A surface made mostly of oily and aromatic side chains offers a binder few hydrogen bonds or charges with which to fix its position. That was the problem posed by this largely helical site on a DUF1761-domain-containing protein from Sordariomycetes. Binding was never measured; all structures and outcomes here were predicted by computation.

Target sequence: MLEHFTPRHIMPLLVASATTFGGLWPFWSPKNAMLEFGLPESIAASRAAHPVMVLCSARTTALGMLMFAFYRQKELAAVDTVMSVMGAYLGLVDGYVCWKEGMTGKAVFRCVSGMAIAAWGLAGLTEGGF

Starting minibinder, 74 residues: SPEEDEALLIIIAILSERLPELMIEIIARGGSDEAAATFHRAFVGVFDAVMNGDYKTAIEILTTAVEKFERMLN

Co-folded model of the target and the binder:
Amino acid sequence: MLEHFTPRHIMPLLVASATTFGGLWPFWSPKNAMLEFGLPESIAASRAAHPVMVLCSARTTALGMLMFAFYRQKELAAVDTVMSVMGAYLGLVDGYVCWKEGMTGKAVFRCVSGMAIAAWGLAGLTEGGF
Amino acid sequence: SPEEDEALLIIIAILSERLPELMIEIIARGGSDEAAATFHRAFVGVFDAVMNGDYKTAIEILTTAVEKFERMLN
Repeated sequence: MLEHFTPRHIMPLLVASATTFGGLWPFWSPKNAMLEFGLPESIAASRAAHPVMVLCSARTTALGMLMFAFYRQKELAAVDTVMSVMGAYLGLVDGYVCWKEGMTGKAVFRCVSGMAIAAWGLAGLTEGGF
Repeated sequence: SPEEDEALLIIIAILSERLPELMIEIIARGGSDEAAATFHRAFVGVFDAVMNGDYKTAIEILTTAVEKFERMLN
């Protein structure tokens, strides 16, 4: 049987990269990071909100770093678990917040991408359970 | 196929080793909106290419992004 690196490992690495490094954007440009996330200009321009965005995104970076750490340790089931929890909870919460703030396009993106990430983890695709 | 397996190994090596090295250095220098935008566009493009099984395009996008990040560090 051929042992190979499959498309199954690319998705978790993409997610880990996006969360690790994307979550650092608010350190130098919180306004642009908030706009890309899907928050309206009225919130993104609020200097009072900027420290909150930094703290929120730091937690996202920590999740991405955890995914990289588990991947390097060959704990592939743990990577799928993180994807399951992160995709489901953050996808729904981020989507709800964007929707409530009137950013429907971003809300759909957050929900759909989160659901895809959660489905990946629940199916155990990083470990190879499917 | 051996060719697809090699392409996947290249993609994984870039994502797991080279790209993190470059991003850590860019961020250590204070980051930039250009770097963040480049990373975002590359991520979306690679995600789409991989979902369509187009690993050649995924490698091209990753390689282009790596070159841009290398130029940002010079």

The starting design could not be placed reliably on the target. Each step made one or more replacements in the parent, meaning the best binder so far, and only an improved variant became the next parent.

As a result of His40→Val, in the binder's second helix, predicted affinity decreased. The replacement exchanged a polar ring for a small branched hydrocarbon, but neither design had a dependable placement, so contacts could not explain the loss.

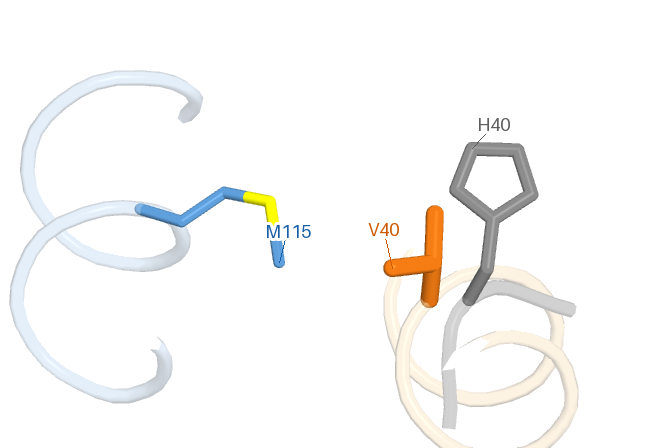
His40→Val with target Met115, the parent overlaid on the variant's pose; old side chains are gray, new ones orange and target residues blue. Only one of the repeated predictions is pictured each time, with dashes for its possible hydrogen bonds; the text counts only contacts that most of the models share.

Relative to the parent, Ile11→Trp + Val46→Ile + Phe47→Val did not appreciably alter the modelled association. In the second helix, Ile46 lay against target Leu14, and Val47 against target Met11 and Leu14, while Trp11 in the first helix found no lasting partner. Plausible hydrophobic contacts did not guarantee a gain.

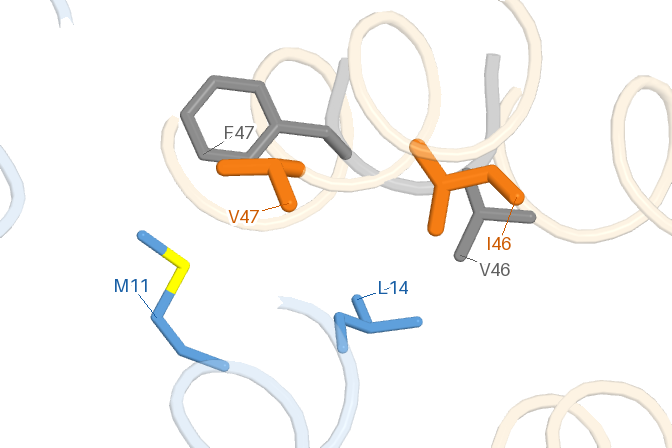
Phe47→Val + Val46→Ile with target Met11 and Leu14.

The double replacement Leu9→Ile + Asp33→Ser weakened predicted binding. It moved a side-chain branch in the first helix and removed a negative charge from the second. With the binder's position still uncertain, the cause remained open.

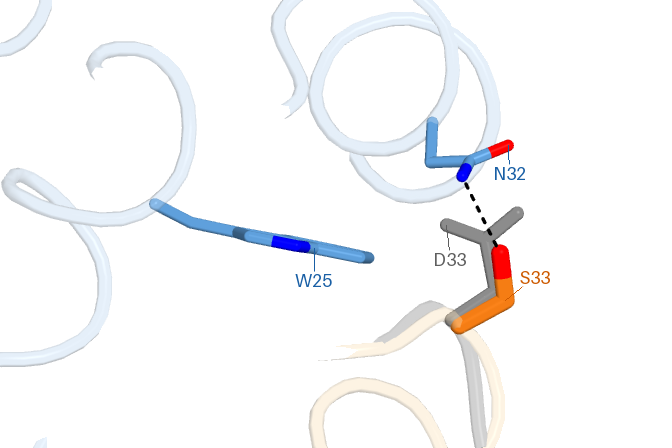
Asp33→Ser with target Trp25 and Asn32, the parent overlaid on the variant's pose.

Given Ile12→Thr + Phe39→Ile + Phe43→Gly, the variant was expected to fall short of the parent in binding. Both helices lost hydrophobic bulk, and glycine tends to loosen a helix. Either effect might have mattered, although no trustworthy complex emerged to show it.

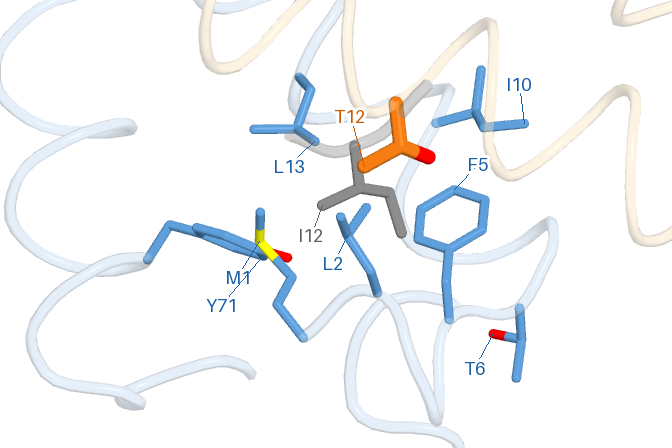
Ile12→Thr with target residues including Leu2, Phe5, Ile10 and Leu13.

Leu15→Val was predicted to leave the binder about as potent as the parent. Shortening this first-helix side chain did nothing to resolve where the binder sat.

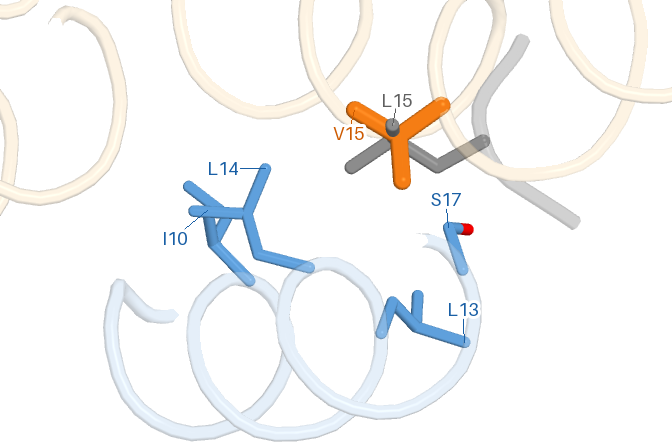
Leu15→Val with target Ile10, Leu13, Leu14 and Ser17.

After Phe39→Trp + Phe47→Trp, computed affinity held. On the second helix, Trp39 rested on target Ser17 and Ala18, and Trp47 on target Met11, Leu14 and Ala116. The larger rings apparently fitted without adding a net benefit, and the starting design remained the parent.

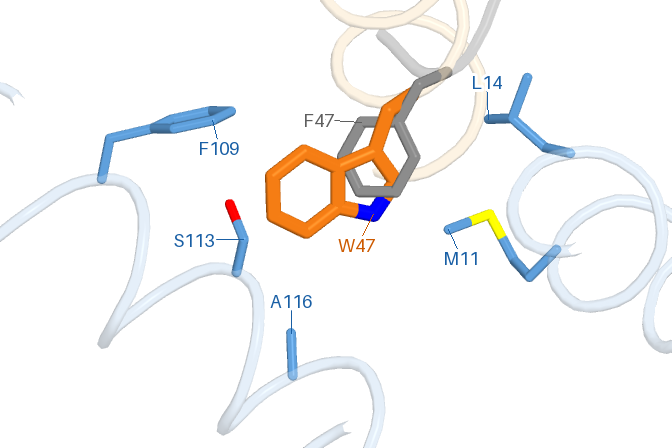
Phe47→Trp with target Met11, Leu14, Phe109, Ser113 and Ala116.

Relative to the parent, Leu8→Glu strengthened the predicted association. The binder now took a defined position, with Glu8 of the first helix against target Pro7 and Ile10. Neither partner is charged, so a salt bridge was not the explanation. Perhaps the glutamate's methylene groups packed while its carboxylate faced solvent, favoring one orientation of an oily helix. This variant became the parent.

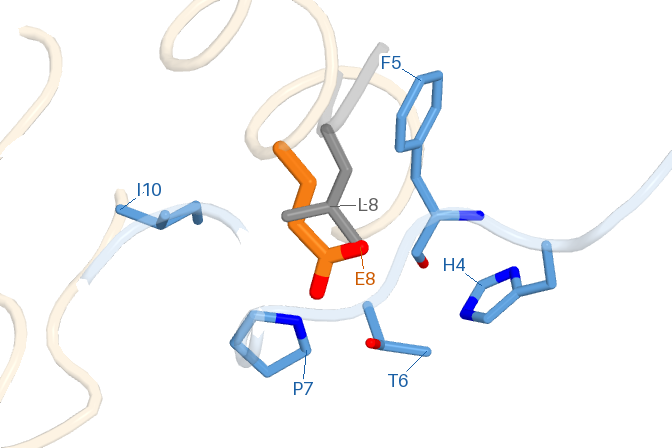
Leu8→Glu with target His4, Phe5, Thr6, Pro7 and Ile10.

The triple replacement Leu15→Tyr + Gly31→Met + Asp33→Tyr greatly weakened modelled binding. In the parent, Leu15 had nestled against target Leu13 and Leu14, Gly31 in the loop had grazed target Trp28, and Asp33 had hydrogen-bonded to target Trp25, Ser29 and Asn32. The variant lost its defined position, possibly through crowding or the loss of those bonds.

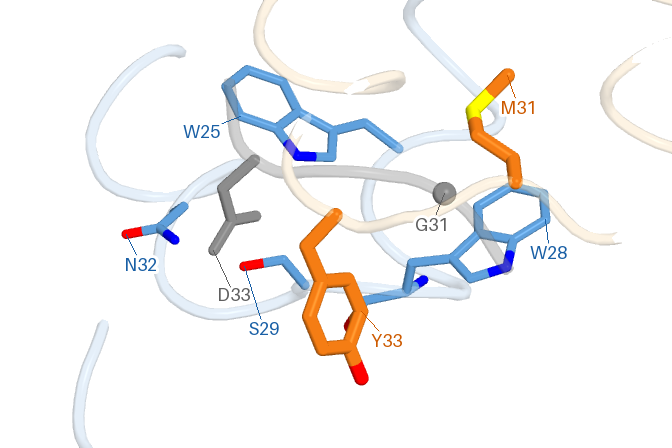
Asp33→Tyr + Gly31→Met with target Trp25, Trp28, Ser29 and Asn32.

Given Ile11→Thr + Asp33→Glu + His40→Gly, the variant was expected to bind far less well than the parent. Binder Ile11 had touched target Ile10, and binder His40 had packed against and hydrogen-bonded to target Glu36. Glutamate kept the charge of binder Asp33 but lengthened its reach by a carbon. With three contact sites altered and no reliable placement left, the effects could not be separated.

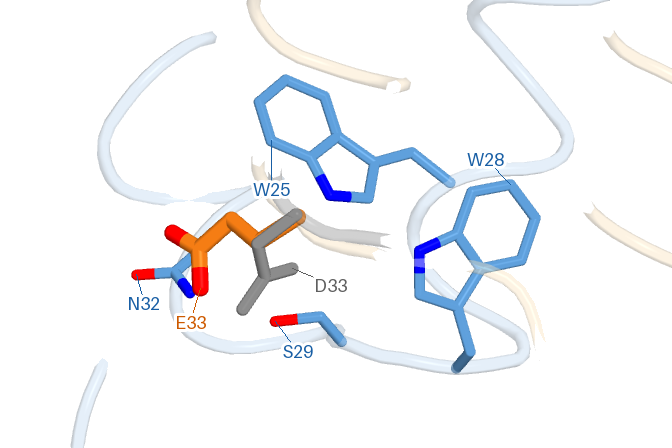
Asp33→Glu with target Trp25, Trp28, Ser29 and Asn32, the variant overlaid on the parent's pose.

Ile10→Tyr + Pro20→Ile + Phe43→Val was predicted to render the binder far more potent. Binder Ile10 had lacked a steady partner, whereas Tyr10 lay against target Phe5 and Pro7, both rings well suited to aromatic packing. Ile20 met target Phe21 as proline had, probably with less strain on the first helix. In the second helix, the smaller Val43 kept the contacts with target Leu14 and Ala18.

The binder also shifted. Its Leu9 gained target Pro7 and Ile10, and its Ala13 took over from its Ile12 at target Phe5, while its Glu8 and Ile11 left target Ile10. No single replacement could be credited, and all three were carried forward.

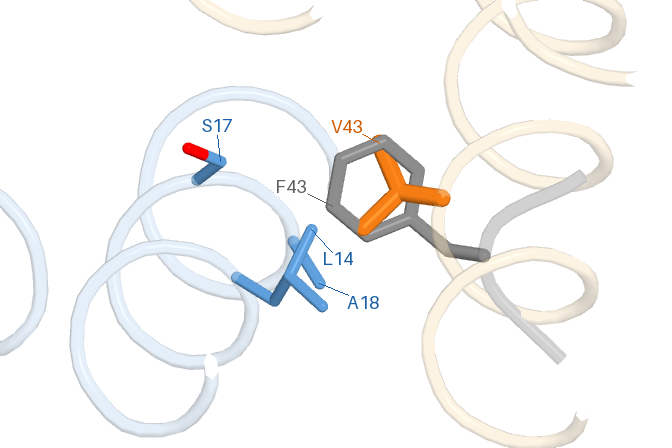
Phe43→Val with target Leu14, Ser17 and Ala18.

With Arg41→Tyr + Phe47→His in the second helix, modelled affinity held. Arg41's salt bridge to target Glu36 gave way to tyrosine hydrogen bonds with target Glu36 and Lys106, plus packing that reached target Phe109. His47 kept target Met11 but traded target Leu14 and Val15 for Ala116 and Trp120, bonding to the Ala116 backbone. First-helix contacts rearranged too. Gains and losses seemed to cancel, and the parent was kept.

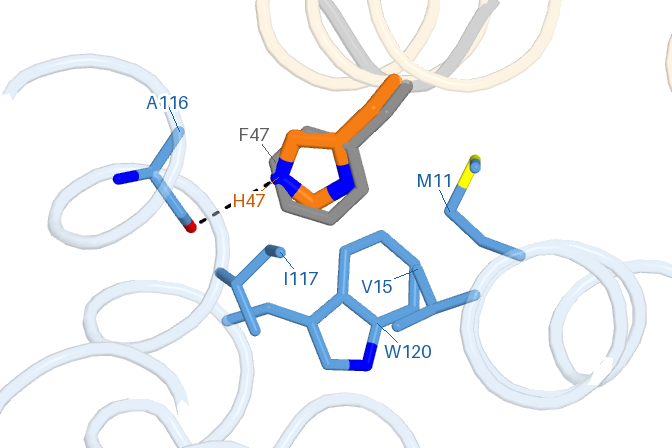
Phe47→His with target Met11, Val15, Ala116, Ile117 and Trp120, the parent overlaid on the variant's pose.

Relative to the parent, Ala36→Met + Ala37→Trp + Phe39→Glu sharply weakened the computed association. Along the second helix, Met36 retained target Trp25 and Trp28, and Trp37 extended beyond target Trp25 to Asn32 and Glu36, while binder Asp33 lost its packing against target Ser29 and Asn32. Glu39 lost target Ser17 and put a charge beside target Phe21, where two aromatic rings had met. Crowding and a poorly solvated carboxylate were both plausible costs.

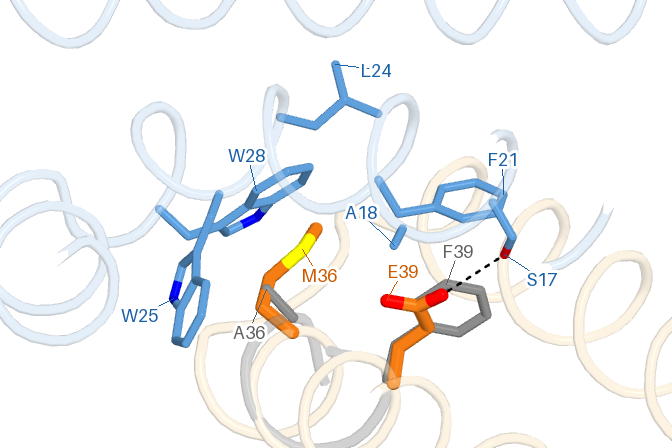
Ala36→Met + Phe39→Glu with target Ser17, Ala18, Phe21, Leu24, Trp25 and Trp28.

The single replacement Asp33→Tyr greatly weakened predicted binding. The binder's aspartate had hydrogen-bonded to target Trp25 and Asn32 and touched target Ser29; with tyrosine, no convincing complex formed. This step isolated position 33 and suggested that a compact carboxylate, accepting bonds from the indole and amide groups, anchored the start of the second helix as a bulky phenol could not.

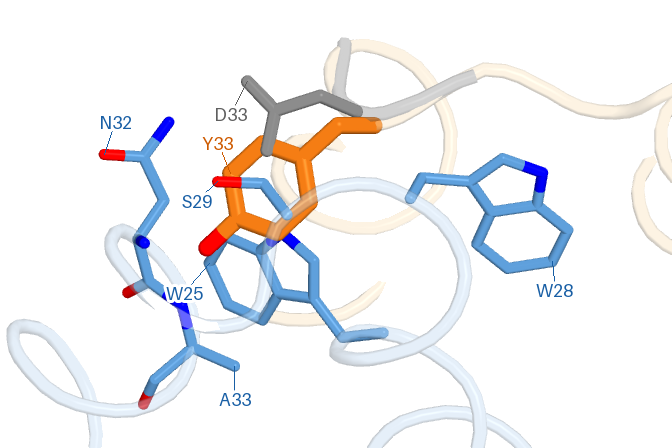
Asp33→Tyr with target Trp25, Trp28, Ser29, Asn32 and Ala33, the variant overlaid on the parent's pose.

Given Glu17→Lys + Asp33→Leu + Phe47→His, the variant was expected to fall far short of the parent. Binder Glu17 had contacted target Leu2, and binder Phe47 had covered target Met11, Leu14 and Val15, but the variant had no dependable placement. Leucine's side chain cannot make the aspartate's hydrogen bonds, making position 33 a likely, though unisolated, cause.

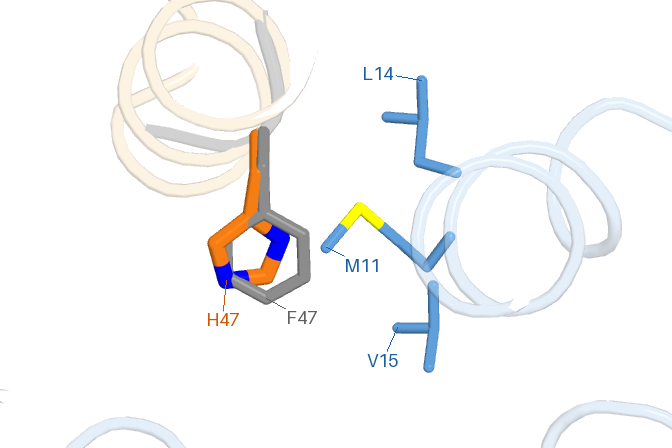
Phe47→His with target Met11, Leu14 and Val15, the variant overlaid on the parent's pose.

Ser16→Leu + Asp48→Glu was predicted to render the binder much more potent. Ser16 in the first helix had only brushed target Leu14, whereas leucine settled against both Leu13 and Leu14, matching hydrocarbon with hydrocarbon. Glu48 just reached target Phe109, where aspartate had made no lasting contact. Binder Val43 also gained target Ser17, and binder Val50 gained target Leu14. Leucine offered the readier explanation but was not tested alone, and both replacements entered the parent.

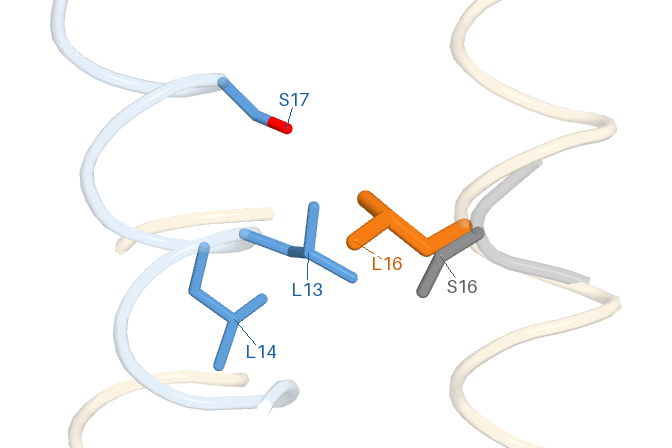
Ser16→Leu with target Leu13, Leu14 and Ser17.

As a result of Arg41→Lys + Phe47→His + Met51→Tyr, computed affinity decreased steeply. Lys41 kept the positive charge but lost the salt bridge to target Glu36. His47 retained target Met11 without Val15 or Ile117, and Tyr51 lost methionine's contact with target Met11. New contacts elsewhere apparently failed to offset this loosening along the second helix, and the variant was set aside.

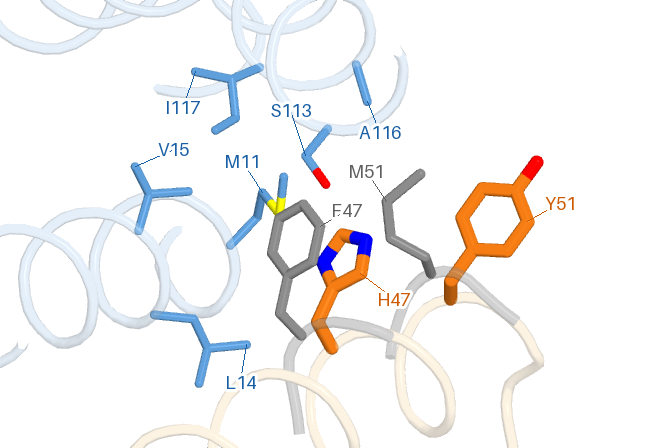
Phe47→His + Met51→Tyr with target Met11, Leu14, Val15, Ser113, Ala116 and Ile117.

The best design carried Leu8→Glu + Ile10→Tyr + Ser16→Leu + Pro20→Ile + Phe43→Val + Asp48→Glu. It had a well-defined modelled interface and was predicted to bind far better than the start.

Final sequence: SPEEDEAELYIIAILLERLIELMIEIIARGGSDEAAATFHRAVVGVFEAVMNGDYKTAIEILTTAVEKFERMLN

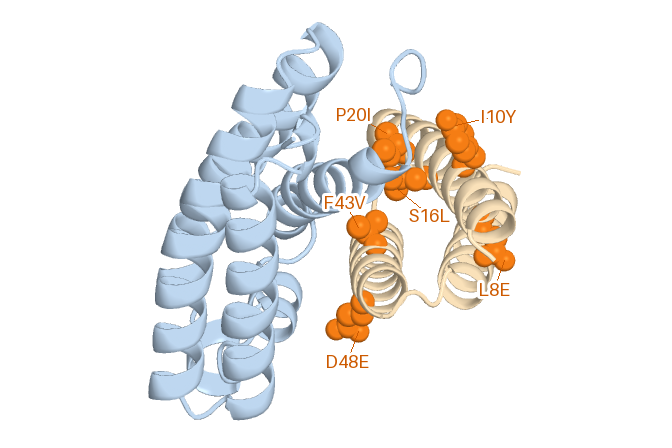
The final complex, with the target pale blue, the binder pale orange and side chains differing from the start as orange spheres.

The predictions favored a hydrophobic face spread across two binder helices. The first placed aromatic Tyr10 at target Phe5 and Pro7, aliphatic Leu16 at target Leu13 and Leu14, and Ile20 at target Phe21. The second set Phe39 against target Phe21, compact Val43 against target Leu14 and Ala18, and Phe47, Val50 and Met51 around target Met11. Binder position 47 tolerated other side chains in some combinations, though never with a gain.

They also favored a few polar residues on the binder: above all Asp33, bonded to target Trp25 and Asn32, then His40 and a bonding partner such as Arg41 beside target Glu36. Glutamate was preferred to leucine at binder position 8, although it lay outside the final contacts. The clearest thing to avoid was replacing Asp33, since every variant lacking it fared worse. On the weaker evidence of combined replacements, the predictions also disfavored bulk at binder positions 36 and 37, a charge at 39, and new glycines in the second helix.